Client: The target is a Chromobacterium protein containing a phage tail assembly chaperone-like domain. The site combines a helical face with the chain's C-terminal stretch.

The target sequence, possibly just one domain, is: MPFYQDKSGAIHFLSDSDIDNGGEKYLPSNCTKITDAQAAAIQNPQPTSSQLAEKARLQRDNFLVATQWLVQRHRDQIEIGAATTLSADQFKELQTYRQALRDVPAQNGFPASITWPAVPACAQEVE

My starting nanobody is: QVQLVESGGGLVQAGDSLTLSCAASGRTYSILIMGWFRQHPGKEREFVASIIALSDNTYYADSVKGRFTISRDDVKNMVYLQMNSLKPEDTAVYYCAALLGLSRPSRAEVYNYWGQGTQVTVSS

In silico complex, binder last:
């Protein structure tokens, strides 16, 4: 499946039938034949390290935002002397999870390789 | 804004396997949970499986445990449902859904975005 790249970077495709009928003469001047893999890489570029890091921080922040109210509720309940909805152990697990989220950018492989902490069960029971 | 498109449905025989795909586009970083639901003729949508974005946290309905596997590709923004050992009772329209929070994933009413569905038909 021949692909061609012109001097502007645009990609052109000729079928085997197009080539048999002389279609190559209608390509822009100075086209270079490229492999299928080369064409795919041009059409679907890999994200940069900076783009991966930006996306990861946004995703991390969304999990922090989604769990913030649980922290606030626990502290509010303690402050007024009410029984807490989360046990002390569950609250520790939640805060440990949230700290692991904050530490994601400090991981050795960041941003290309990230180990996301597991969401604790207590953070998923929101009714 | 998030858009979801399911694919991979079709007609198969009992005992066959099938993989459904869900492509997410738009503000995909806002998605915290992806889920699969199905709707049998004349019935309400029922939960099938869910996966928390970026982690190995998965949850399955009892009726599909051990037969279905949900997985994700965070680079391609894809979620998959591998369905093995299919039975006629798995016949349904399968929907992909996205949840922007950490609500209980088995509750259809909490999901913010839905695909249009893909038909799976399992013949005897």
């Amino acid at each position: 499946m021949p692909f061609y790249q012109d001097k502007s970077g645009a990609i052109h495709f000729l079928s085997d039938s197009d080539i048999d009928n002389g279609g190559e003469k209608y390509l822009p001047s100075n086209c270079t034949k490229i492999t299928d893999a080369q064409a795919a890489a041009i059409q679907n570029p890999q994200p940069t390290s900076s783009q991966l890091a930006e996306k990861a921080r946004l995703q991390r922040d969304n999990f922090l935002v989604a769990t913030q109210w649980l922290v606030q509720r626990h502290r509010d309940q303690i402050e007024i002397g009410a029984a807490t909805t989360l046990s002390a152990d569950q609250f520790k697990e939640l805060q440990t999870y949230r700290q692991a989220l904050r530490d994601v950018p400090a991981q050795n492989g960041f941003p290309a390789s990230i180990t996301w902490p597991a969401v604790p069960a207590c953070a998923q029971e929101v009714e | 804004q998030v858009q979801l498109v399911e694919s991979g449905g079709g007609l198969v025989q009992a005992g066959d396997s099938l993989t459904l795909s869900c492509a997410a586009s738009g503000r995909t970083y806002s998605i915290l949970i992806m889920g699969w639901f199905r709707q049998h003729p004349g019935k309400e949508r029922e939960f099938v499986a869910s996966i928390i974005a970026l982690s190995d946290n998965t949850y399955y309905a009892d009726s599909v445990k051990g037969r279905f596997t949900i997985s994700r590709d965070d680079v391609k923004n894809m979620v998959y449902l591998q369905m093995n050992s299919l039975k006629p009772e798995d016949t349904a329209v399968y929907y992909c859904a996205a949840l922007l929070g950490l609500s209980r994933p088995s509750r259809a009413e909490v999901y913010n975005y839905w695909g249009q569905g893909t038909q799976v038909t399992v013949s005897s």

How do they meet?

Consultant: All structures and binding effects here are computed predictions, not measurements. Numbering runs sequentially along each chain, without an antibody scheme.

Binder residues L32, I52, L54 and L102 gather around target F63. Binder Y29 rests on target L58 and hydrogen-bonds through its backbone to N62. The binder's N57 bonds to the backbone of target V119, its D74 backbone bonds to K55, and its R104 forms a salt bridge with E125.

Client: What happens with S103R and V110S, both in CDR3?

Consultant: Predicted affinity increases, and this becomes the incumbent, the design that further mutations build on. S103 only grazes target Q124, whereas R103 lies against W69 and forms a salt bridge with E125. Arginine's long, positive side chain suits an aromatic ring beside an acid. Position 110 makes no lasting contact either way, so R103 is the likelier cause, although this step doesn't separate them. Binder D74 loses its bond to target K55.

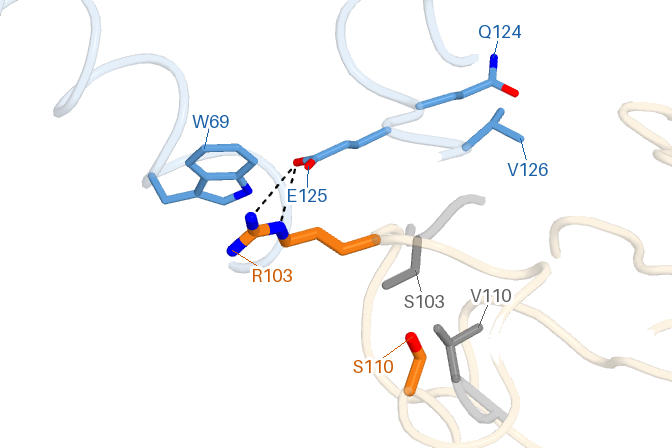
S103R and V110S are shown with target W69, Q124, E125 and V126, with old side chains gray, new ones orange and target residues blue. In every panel, a dashed line is a polar contact in that particular model; a bond that most other predictions lack is treated as absent in the text.

Client: And A53F in CDR2 with P105T in CDR3?

Consultant: The pair ranks worse and is dropped. Despite its size, F53 merely brushes target Q59 and F63, much as alanine brushes F63. T105 trades proline's packing on target V126 for packing and a hydrogen bond with E127. Other contacts appear, but binder R103 leaves W69 and R104 loses its bridge to E125. Neither mutation can be blamed alone.

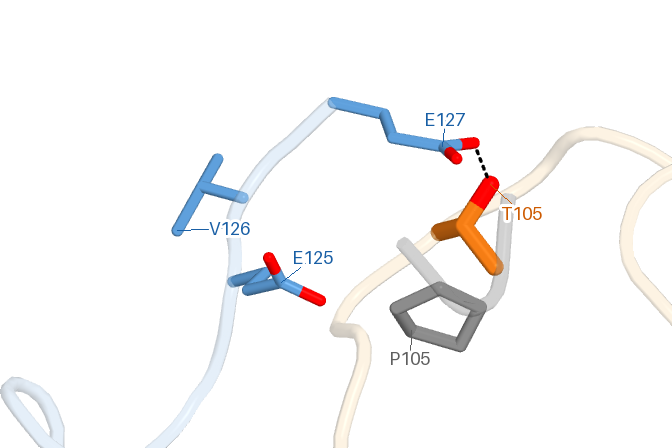
P105T is shown beside target E125, V126 and E127.

Client: What does L54D do in CDR2?

Consultant: It brings a large predicted loss, so leucine stays. L54 packs against target Q59 and W116. Aspartate still touches W116 and hydrogen-bonds to Q59, while binder R104 loses its E125 bridge. Partly burying a charge probably costs more than the hydrogen bond repays.

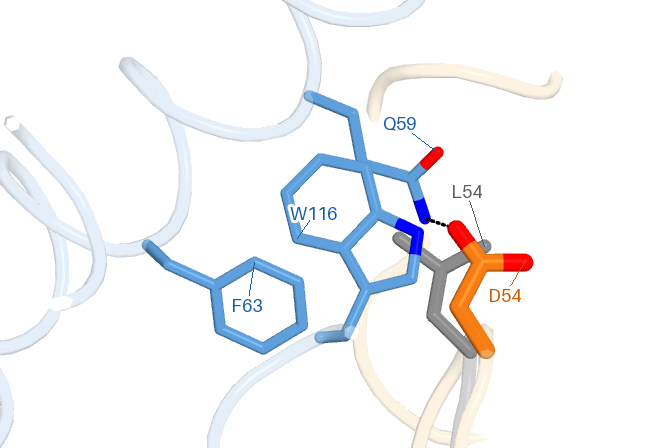
L54D appears with target Q59, F63 and W116.

Client: How about R107L in CDR3?

Consultant: It is predicted to be tolerated, with no real change, and the incumbent stands. R107 only skims target E127, and leucine makes no persistent contact, so there seems little to lose.

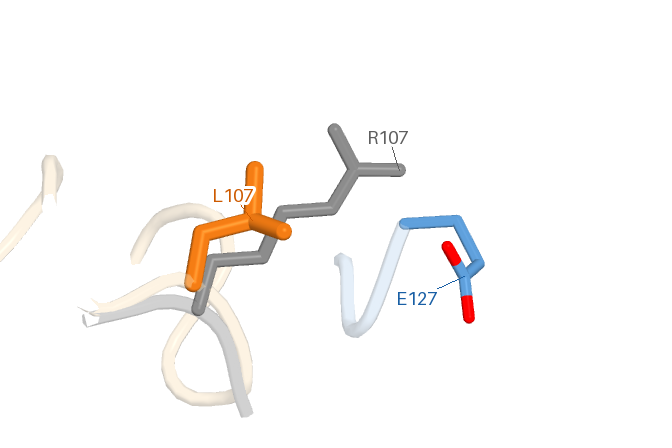
R107L is shown with target E127.

Client: And R107H?

Consultant: Predicted affinity is again about level, and arginine stays. Histidine also gives up the faint touch on target E127. The bridge from binder R104 to E125 disappears too, which suggests it contributes little and is unlikely to explain the earlier losses.

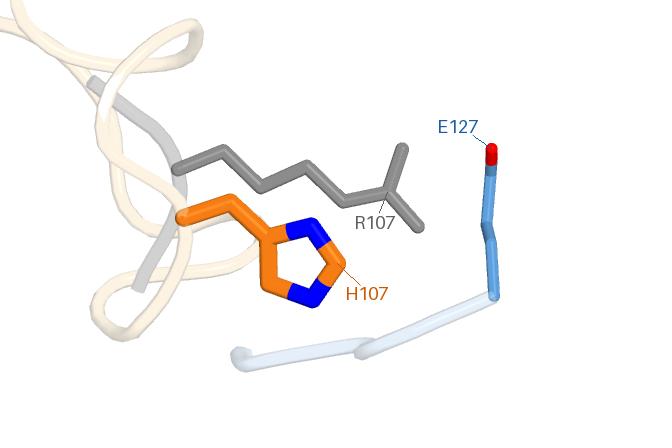
R107H is drawn alongside target E127.

Client: What about the neighbouring mutation, S106N?

Consultant: It is predicted to improve binding and joins the incumbent. S106 hydrogen-bonds to the backbone of target V126, while N106 only brushes V126 and E127. Elsewhere, binder L54, N57 and P105 gain packing on target F63, A118 and Q124 respectively. Binder Y29 leaves L58, Y59 loses a hydrogen bond to Q124, and R104 loses its E125 bridge. The local contacts don't explain the gain; a resettling of the interface might.

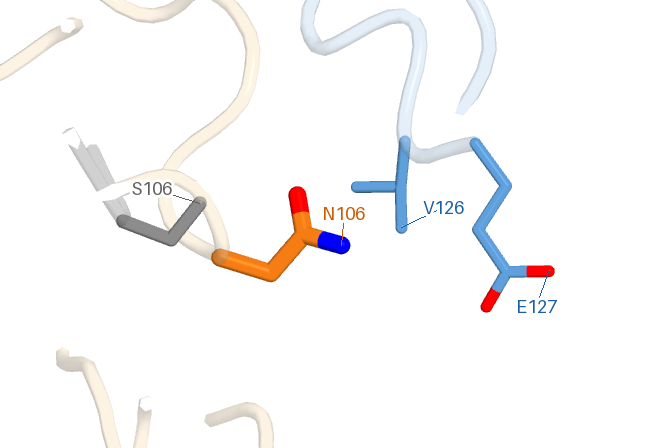
S106N is shown near target V126 and E127.

Client: How does I52L fare in CDR2?

Consultant: Predicted affinity decreases, so isoleucine is kept. I52 touches both target F63 and V119, but leucine holds only V119. Binder N57 also loses its packing on A118 and its bond to the V119 backbone. Both side chains are hydrophobic and equal in size, so the position of the branch probably matters.

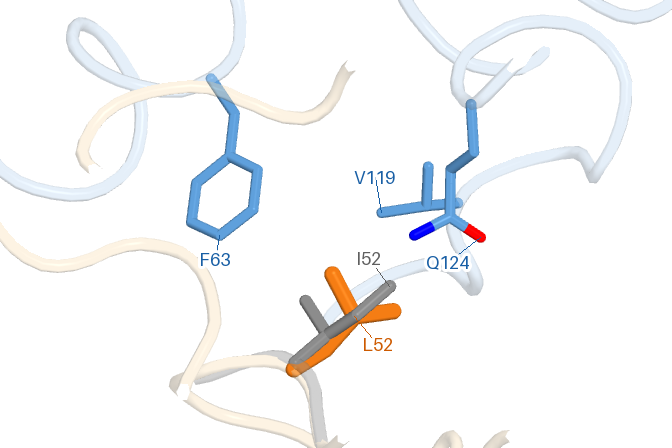
I52L appears among target F63, V119 and Q124.

Client: What if R107E reverses that CDR3 charge?

Consultant: It ranks about the same and isn't adopted. Arginine's glancing contact with target E127 goes, as does binder N57's packing on A118. With leucine, histidine and glutamate all neutral in effect, position 107 appears permissive.

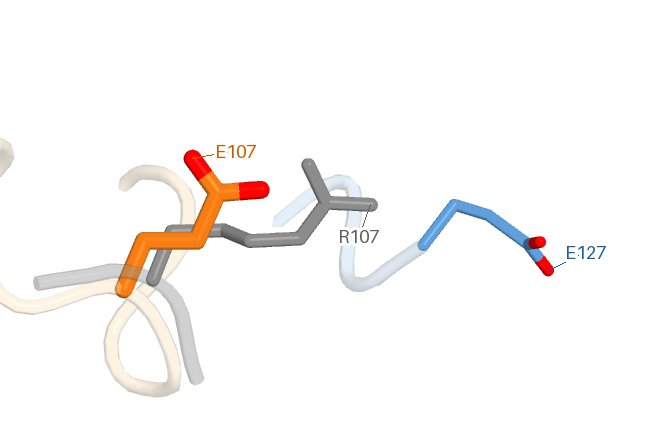
R107E is shown with target E127.

Client: And Y29D in CDR1?

Consultant: Predicted binding is essentially unchanged, and the incumbent keeps tyrosine. Either residue hydrogen-bonds to target N62 through its backbone, which may be why such different side chains are interchangeable.

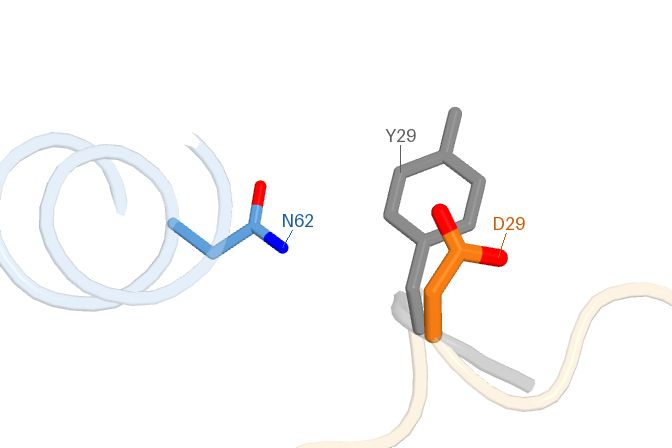
Y29D is drawn beside target N62.

Client: What comes of L54W in CDR2 together with L102D in CDR3?

Consultant: This step is predicted to be severely damaging and is discarded. In the incumbent, L54 lies against target Q59, F63 and W116, and L102 against F63 and A66. The variant cannot be placed reliably on the target, so its contacts are unknown. Tryptophan may crowd the site, and aspartate may bring charge onto a nonpolar surface, but their effects can't be separated.

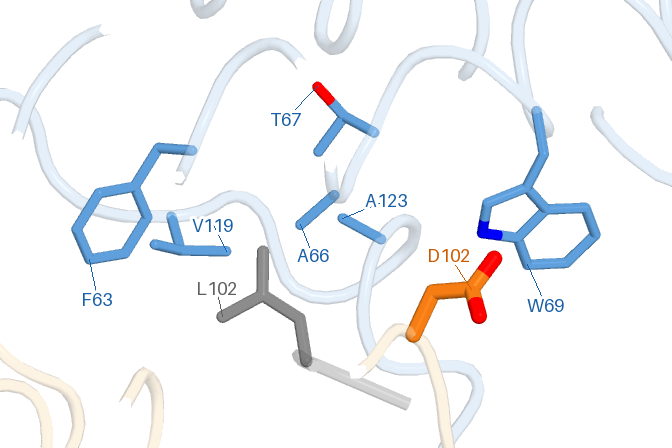
L102D, with the variant overlaid on the earlier design's pose, is shown with target F63, A66, T67, W69, V119 and A123.

Client: And L102P alone?

Consultant: It ranks far worse, so L102 remains. The binder adopts a different pose, with proline against target L58, D61 and N62 in place of leucine's F63 and A66. Proline restricts the backbone and lacks leucine's reach, so it plausibly reshapes CDR3 while removing a hydrophobic anchor.

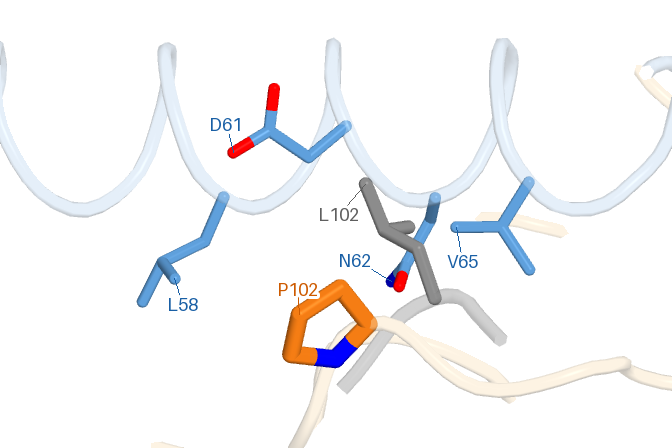
L102P, with the old binder overlaid on the new pose, is shown with target L58, D61, N62 and V65.

Client: How do L32F in CDR1 and S55I in CDR2 do together?

Consultant: Predicted affinity decreases sharply, and neither is kept. F32 retains leucine's contacts with target N62 and F63 and adds A66. I55 packs against target W116 and A118, where serine only grazes W116 and P117. However, binder Y29 loses its backbone bond to N62. The extra bulk may disturb the fit even as it adds contacts, though either mutation could be responsible.

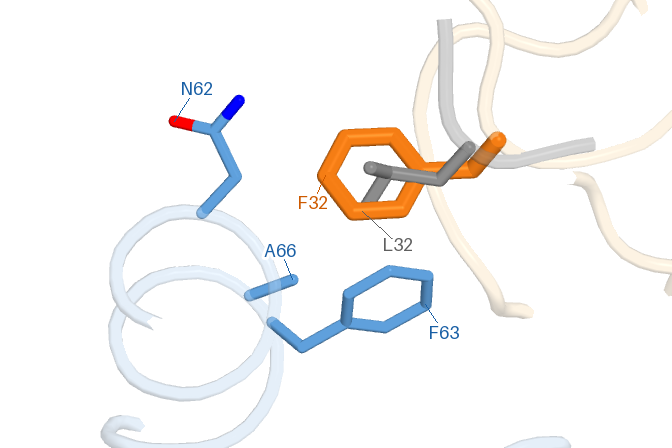
L32F is shown against target N62, F63 and A66.

Client: What about L32W by itself?

Consultant: It is predicted to impair binding greatly, and the incumbent is unchanged. L32 nestles against target N62 and F63, whereas the tryptophan variant has no dependable placement. This suggests limited room at position 32, which also fits the step containing phenylalanine.

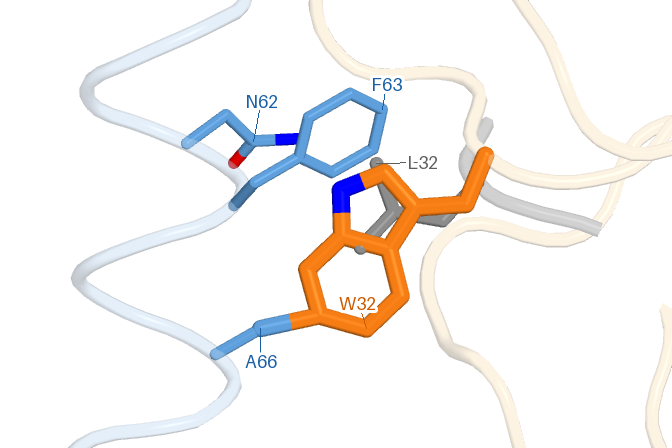
L32W is drawn with target N62, F63 and A66.

Client: What does N57Q do in CDR2?

Consultant: It gives a predicted gain and becomes part of the incumbent. Glutamine keeps asparagine's packing on target A118 and its hydrogen bond to the V119 backbone, and now packs against V119 too. The extra methylene seems to add nonpolar contact while preserving the amide's bond. In the framework, binder D74 gains a salt bridge with target K55.

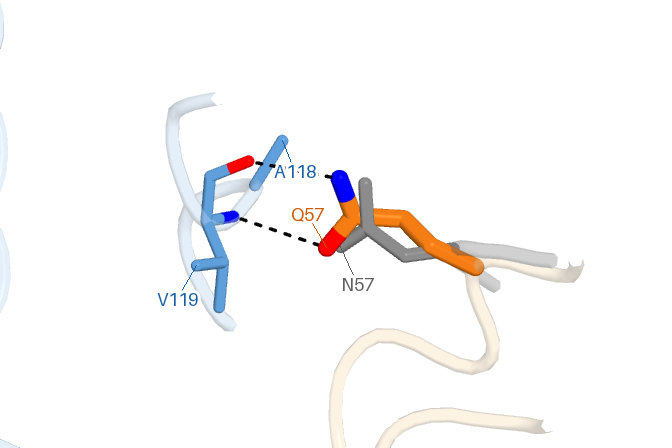
N57Q appears beside target A118 and V119.

Client: And S30I in CDR1 with I52Q in CDR2?

Consultant: That is a predicted loss, so both are left out. Position 30 hardly reaches target N62 with either residue. Q52 still touches target V119 and bonds to its backbone, but leaves F63. Binder Q57 loses its own bond and packing with V119, and D74 its K55 bridge, although S55 gains contact with A118. Q52 may be competing with Q57 for the same backbone. Its effect isn't isolated, but the loss of F63 echoes I52L.

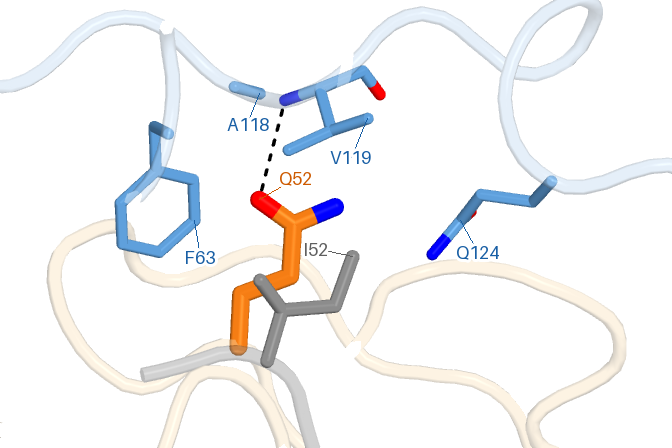
I52Q is shown among target F63, A118, V119 and Q124.

Client: Which design comes out best overall?

Consultant: The one carrying N57Q, S103R, S106N and V110S. It ranks far better than the start, and its interface is predicted with confidence.

Its sequence is: QVQLVESGGGLVQAGDSLTLSCAASGRTYSILIMGWFRQHPGKEREFVASIIALSDQTYYADSVKGRFTISRDDVKNMVYLQMNSLKPEDTAVYYCAALLGLRRPNRAESYNYWGQGTQVTVSS

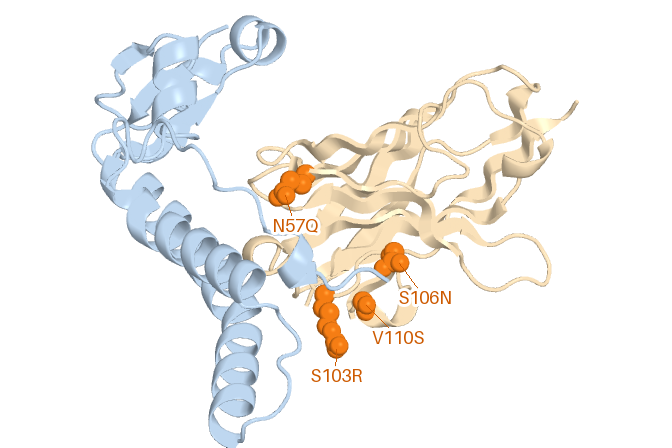
The whole final complex is shown with the target pale blue, the binder pale orange and the side chains that differ from the start as orange spheres.

Client: So what does this target want from a binder?

Consultant: The predictions favor medium-sized aliphatic side chains around target F63: leucine at binder positions 32, 54 and 102, and isoleucine at 52. Beside that core, they favor glutamine at 57, which both packs against target V119 and bonds to its backbone.

Toward the target's acidic end, the favored design has R103 against W69 and paired with E125, despite the like charge of target R73 nearby. Binder P105 rests on Q124 and V126, and asparagine is preferred to serine at 106 for unclear reasons. Binder R104 and R107 both bridge to target E127 in the final model, although 107, like 29, tolerates substitution in earlier designs.

The predictions argue against a bulky aromatic at 32, aspartate at 54, proline at 102, and replacements at 52 that give up F63. An added hydrogen bond or contact does not appear to compensate for disturbing that hydrophobic fit.